The binder covers a patch of a DUF1566 domain-containing protein from Burkholderiales, a surface of strands and adjoining loops that is rich in aromatic side chains. A tryptophan, several tyrosines and an isoleucine sit on the strands, while the loops contribute histidines, alanines, a leucine and an aspartate. Every structure and outcome described here is computed, and nothing said about binding has been measured.

The target sequence is: MTTITLESIKTEHNRLAEVIAAFEVQIKEKRLFSLPEAEIDLNDGEHYAGIIIGKDGASSHHLILLSGEAEEITWANAVEWAVKAGGELPTRREQALLYANLKEQFKPNWYWSCEQHAAHSDYAWCQYFDNGYQINSYKSAALRARAVRRLIIL

The starting design, a 70-residue minibinder, is: MKKEILEKLKKRFPKIDIEEAEEFAKENPNKLLKNFDEIIEFLGPEFLELPPEDQGLIFGAFYLDKKGED

The binder meets the target mainly through helices 3 to 5 and the loop before helix 3. Each variant is made from, and compared with, the best design so far, called the incumbent. Residues numbered up to 70 belong to the binder, and those above 100 to the target.

## Variant 1: P29R+F47I

P29, in the loop before helix 3, rests against the target's Y138, S140 and A141, and F47 on helix 4 touches I135. With arginine and isoleucine in their places, the predicted effect is negative. The variant has no reliable placement on the target, so its contacts cannot be read. Losing either the rigid proline ring or the broad aromatic face could be responsible.

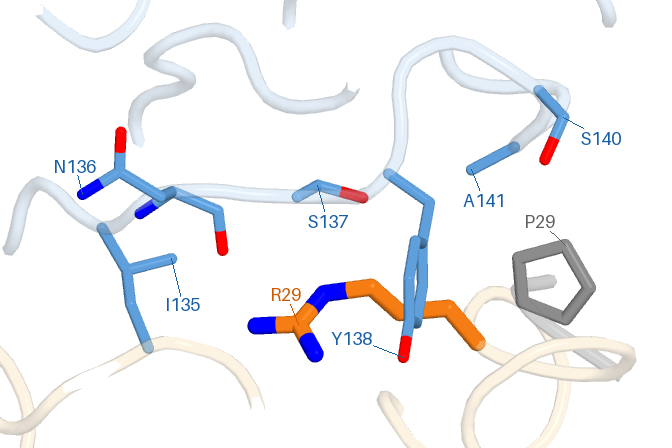
P29R laid onto the earlier design's pose near Y138, S140 and A141, with the old side chain in gray, the new one in orange and target residues in blue. In every panel, a dashed line is a polar contact in that particular model; a bond that most other predictions lack is treated as absent in the text.

## Variant 2: P29L+E53I

Leucine replaces the same proline, and isoleucine replaces E53, which grazes H120 and Y123 from helix 5. This variant comes out behind in the prediction. Its binding position is again uncertain. Leucine is nonpolar but cannot restrain the backbone as proline does, which may matter, although E53I could also be the cause.

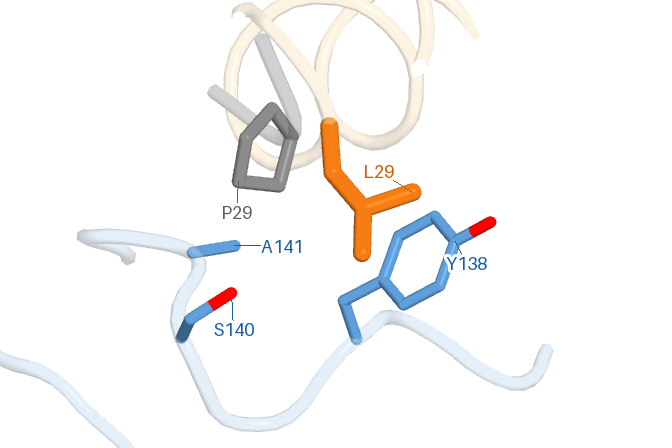
P29L laid onto the earlier design's pose beside Y138, S140 and A141.

## Variant 3: L33Y+D37F

Both changes put aromatic rings on helix 3, where L33 lies against W110 and L143, and D37 brushes Y128 and N131. The predicted effect is negative, and no trustworthy complex emerges. Two bulky rings a turn apart may be more than this surface can accommodate.

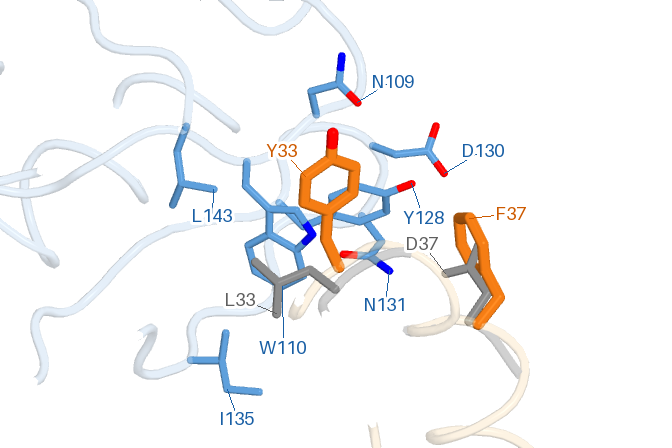
L33Y+D37F laid onto the earlier design's pose near W110, Y128, N131 and L143.

## Variant 4: L33I+I40V

Isoleucine takes over from L33 beside W110 and L143, while I40, which contacts Y133, is shortened to valine. The pair comes out behind in the prediction, without a dependable binding position. Both new residues branch close to the backbone, so shorter reach or a less stable helix is a plausible cause.

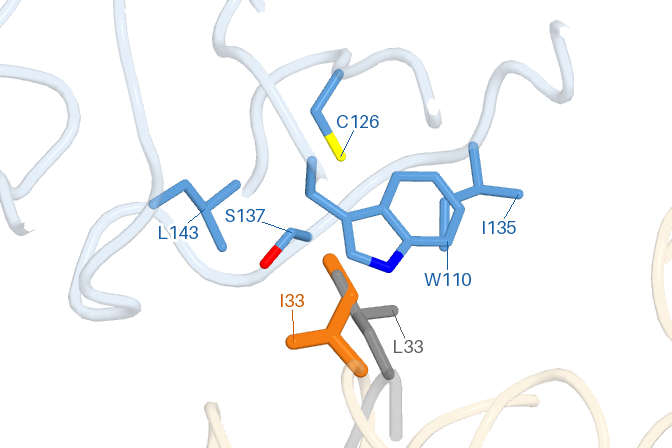
L33I with the target's W110, I135 and L143.

## Variant 5: L48V+G56A

L48 on helix 4 makes only glancing contact with Q134, and G56 on helix 5 has no consistent partner. The predicted effect of changing them is strongly positive, and the variant becomes the incumbent.

V48 now sits against Y133 and I135, A56 meets Y138, and P45 also reaches Y133, while F47 and Q55 come away from I135 and N30 from A141. The smaller valine probably lets helix 4 settle differently on the strand. Alanine adds a methyl group for the tyrosine ring and generally steadies a helix better than glycine. The share due to each is unknown.

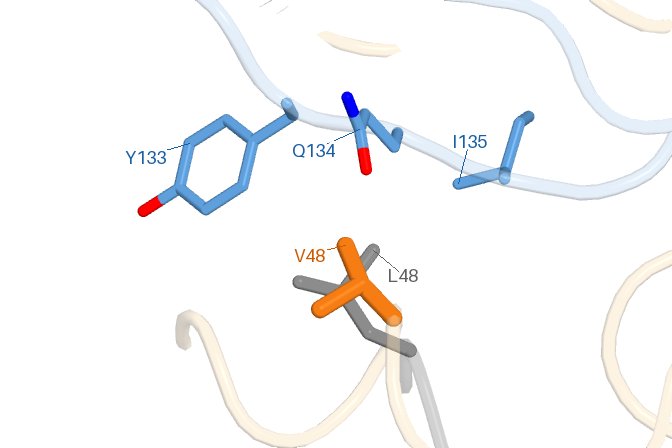
L48V beside the target's Y133, Q134 and I135.

## Variant 6: K2P+E22K

Neither K2, in the N-terminal loop, nor E22, on helix 2, regularly touches the target. The variant comes out ahead in the prediction and takes over as incumbent. The new residues also stay clear of the target, so contacts do not explain the gain; an effect on the binder's own fold or charge is possible.

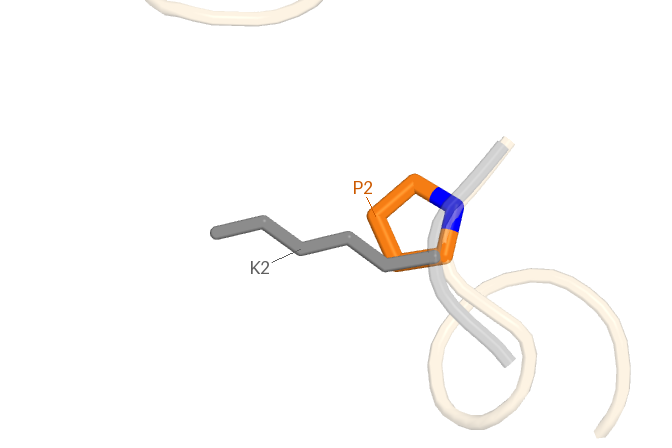
K2P, with no target residue close enough to be drawn.

## Variant 7: N30T+P45E

N30 on helix 3 touches A141 and A142 and hydrogen-bonds to the backbone of A142, while P45 on helix 4 leans on Y133. The predicted effect is neutral, and the incumbent stays. T30 preserves the bond and the contact with A142, and E45 keeps touching Y133 while adding a hydrogen bond to it. That extra bond brings no evident net benefit, perhaps because it competes with water.

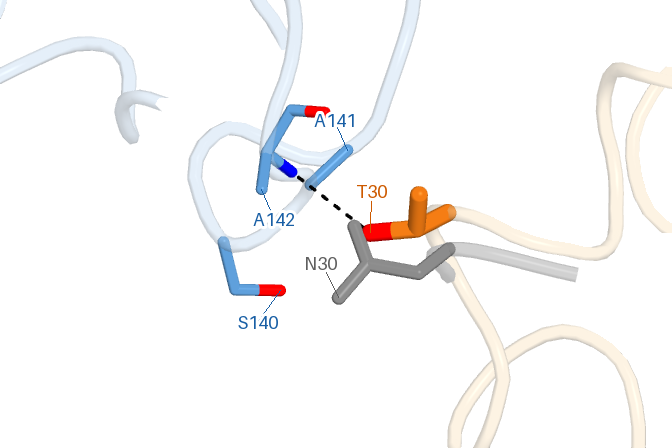
N30T next to the target's S140, A141 and A142.

## Variant 8: A25Q+L33K+D37S+E53L

A25 on helix 2 grazes Y138, and L33 contacts W110 and L143, with a backbone hydrogen bond to W110. D37 lies near the like-charged D130, and E53 brushes H120 and Y123. With all four replaced, the design comes out far behind in the prediction.

K33 keeps the contacts with W110 but trades L143 for I135 and S137, and the other new side chains make only faint contact. F36 reaches N131, but P29 loses Y138 and S140, and L32 loses Y138. This loosening around Y138 may explain the setback, which cannot be assigned to one change.

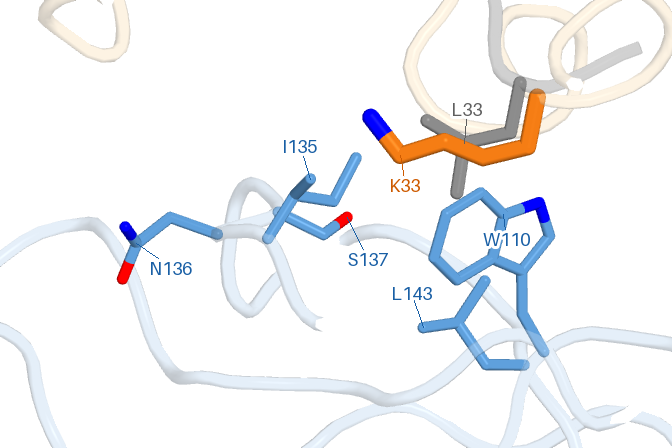
L33K among the target's W110, I135, S137 and L143.

## Variant 9: N30T+K31E+L33K+E53D

These changes affect N30, bonded to the A142 backbone; K31, which has no regular target contact; L33, against W110 and L143; and E53, at the fringe of H120 and Y123. The predicted effect is positive, and all four pass into the new incumbent.

T30 keeps the bond to A142, and E31 remains off the interface. K33 lies along W110 and L143 and hydrogen-bonds to S137, while D53 hydrogen-bonds to Y123. L32 leaves Y138, and the backbone bond from position 33 is lost. Lysine seems suited here because its hydrocarbon stem can cover nonpolar surface while its amine reaches a hydroxyl group. L33K also appears in variant 8, however, so its value may depend on the accompanying changes.

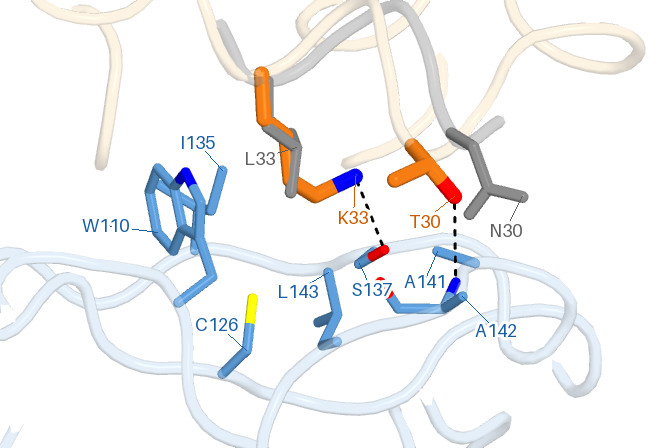
L33K+N30T with the target's W110, S137, A142 and L143.

## Variant 10: K26S+P29M

K26 on helix 2 and P29 both contact Y138, and P29 also touches A141. Here the predicted effect is strongly negative. S26 and M29 keep those partners, but K33 loses L143 and its bond to S137, even as it regains the backbone bond to W110 and F36 meets I135. A loop without proline may position helix 3 less well, consistent with variants 1 and 2, though K26S could contribute.

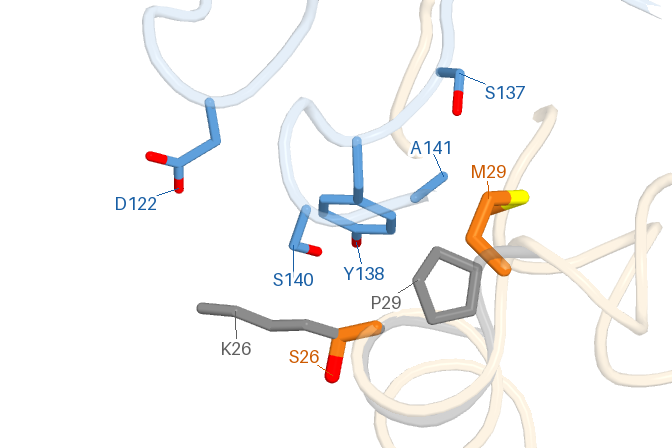
P29M+K26S near the target's Y138, S140 and A141.

## Variant 11: K33H+A56V

K33 spans W110, S137 and L143, hydrogen-bonding to the serine, and A56 touches Y138. The variant comes out level in the prediction and is not kept. H33 still contacts W110 and S137 but gives up L143 and the bond, while V56 reaches Y123 as well as Y138. T30 gains side-chain contact with A142, and L32 meets Y138 as K26 leaves it. Gains and losses may simply cancel.

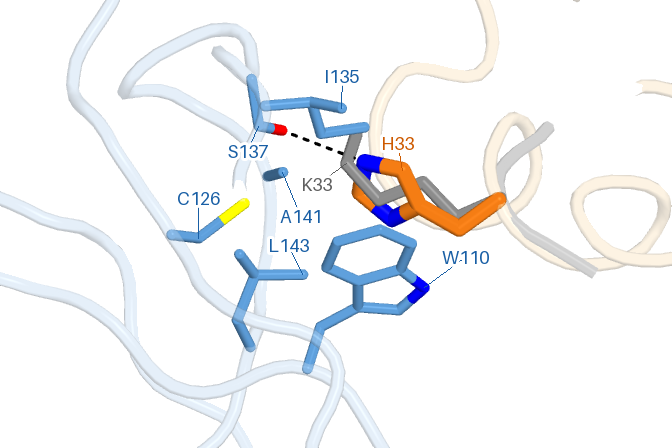
K33H beside the target's W110, S137 and L143.

## Variant 12: T30M+F59V

T30 supplies the hydrogen bond to the A142 backbone, and F59 on helix 5 covers I135. This pair comes out far behind in the prediction. M30 spreads over A141, A142 and L143 without that bond, and V59 no longer holds on to the target. L32, F47 and Q55 move onto I135, while V48 leaves it and A56 leaves Y138. The interface appears to slip, partly undoing the arrangement from variant 5, and either change could be the trigger.

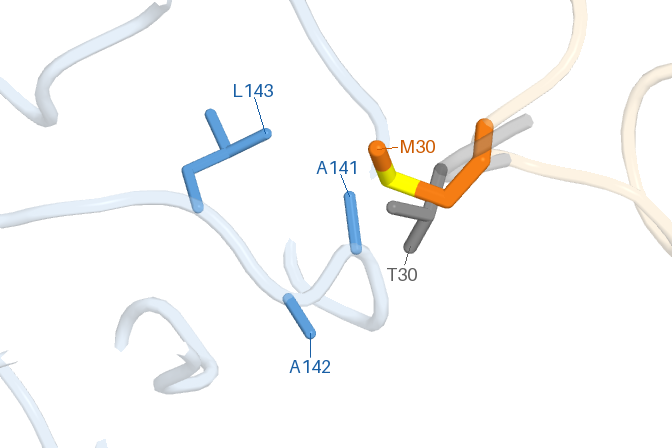
T30M against the target's A141, A142 and L143.

## Variant 13: K26L+D37M+Q55I+A56V

K26 and A56 contact Y138, D37 sits near D130, and Q55 on helix 5 skims I135 and N136. The predicted effect of these nonpolar replacements is strongly negative. Yet L26 keeps Y138, I55 meets I135, V56 adds Y123, and M37 removes the like-charge pairing while grazing Y128 and N131. The contacts do not account for the loss. Stripping polar groups from partly exposed positions may carry a cost.

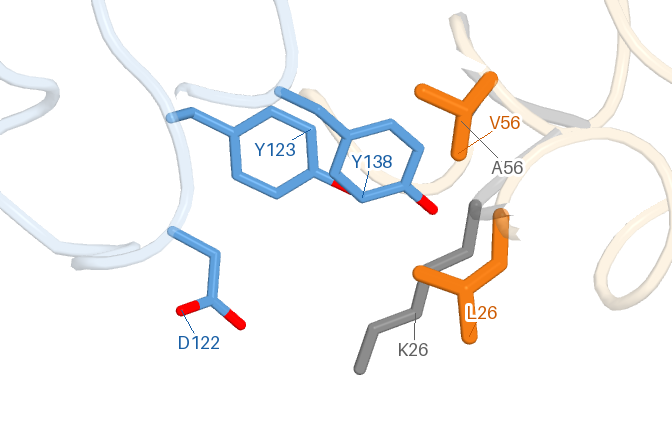
A56V+K26L with the target's D122, Y123 and Y138.

## Variant 14: I18F+I40M

I18 on helix 2 has no steady target partner, and I40 now only just reaches Y133. The variant comes out ahead in the prediction and becomes the incumbent. M40 makes firm contact with Y133, and T30 settles against A142. Methionine's long, flexible chain plausibly bridges a gap that isoleucine, or the valine of variant 4, cannot. F18 stays off the interface but may contribute through the fold.

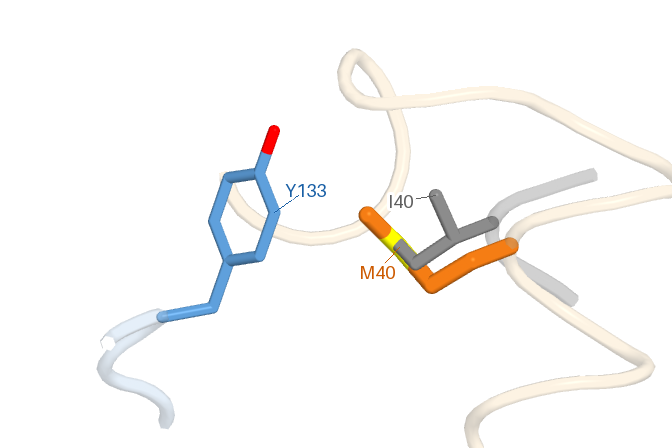
I40M beside the target's Y133.

## Variant 15: G68A+D70N

G68 lies late in helix 5 and D70 in the C-terminal loop, both without lasting target contact. The predicted effect is negligible, so the incumbent remains. A68 and N70 find no partner either, which probably explains why little changes.

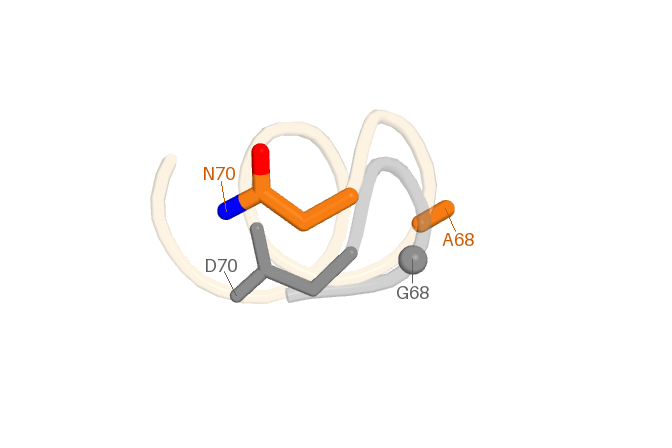
G68A+D70N, with no target residue near enough to be shown.

## Variant 16: A25R+A56M

A25 grazes Y138, and A56 rests against it. With both enlarged, the design comes out about even in the prediction and is not adopted. R25 contacts Y138, M56 spans Y123 and Y138, and K26 forms a salt bridge with D122. K33 exchanges its bond to S137 for bonds involving its own backbone with W110 and the backbone of N136, while P52 loses H120 and N136. The added bulk seems to redistribute contacts without improving the overall fit.

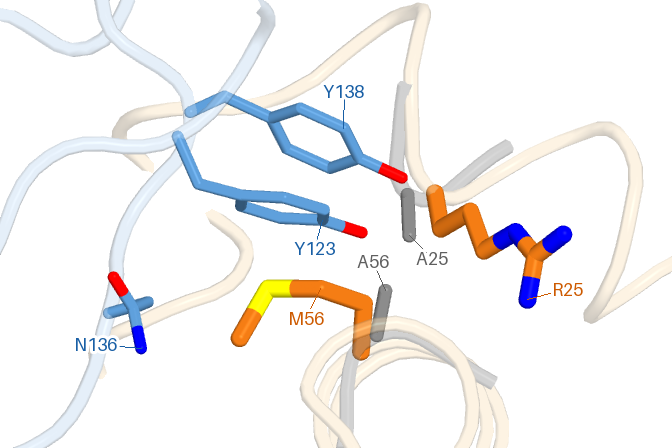
A56M+A25R near the target's Y123, N136 and Y138.

## The resulting design and what the target favors

The best design overall is variant 14, which carries K2P+I18F+E22K+N30T+K31E+L33K+I40M+L48V+E53D+G56A. It comes out far ahead of the start in the prediction, and its interface is modelled with confidence.

Its sequence is: MPKEILEKLKKRFPKIDFEEAKEFAKENPTELKKNFDEIMEFLGPEFVELPPDDQALIFGAFYLDKKGED

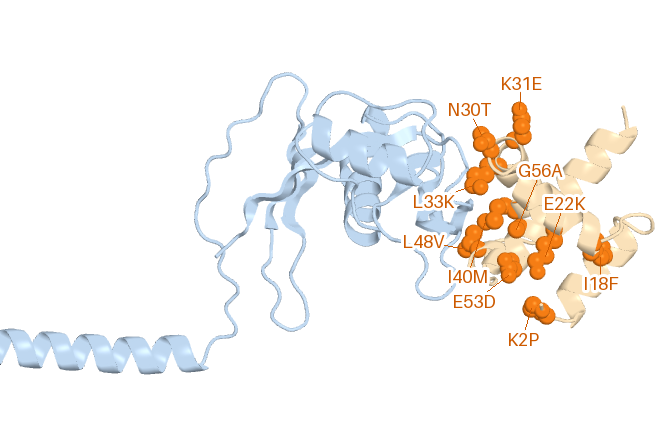
The whole final complex, with the target in pale blue, the binder in pale orange and side chains that differ from the start as orange spheres.

The predictions favor nonpolar side chains of matched size over the target's strands. F36 covers W110, Y128 and Y133, with M40 and P45 also on Y133, V48 between Y133 and I135, and F59 on I135. Y138 is enclosed by K26, P29 and A56, and P52 fits against H117, H120, Y123 and N136. Alanine suffices at position 56, where larger residues bring no net gain in the combinations tried.

Around these contacts, the predictions favor well-placed polar groups: threonine or asparagine at 30 for the A142 backbone, lysine at 33 for W110, L143 and S137, and aspartate at 53 for Y123.

They argue against replacing P29 or D37, despite the latter's nearness to D130, and against a bulky nonpolar residue at 53. They also disfavor giving up both the hydrogen bond at 30 and the ring at 59, or making the polar rim broadly hydrophobic. Because every variant combines changes, these preferences are inferences from the company each change keeps.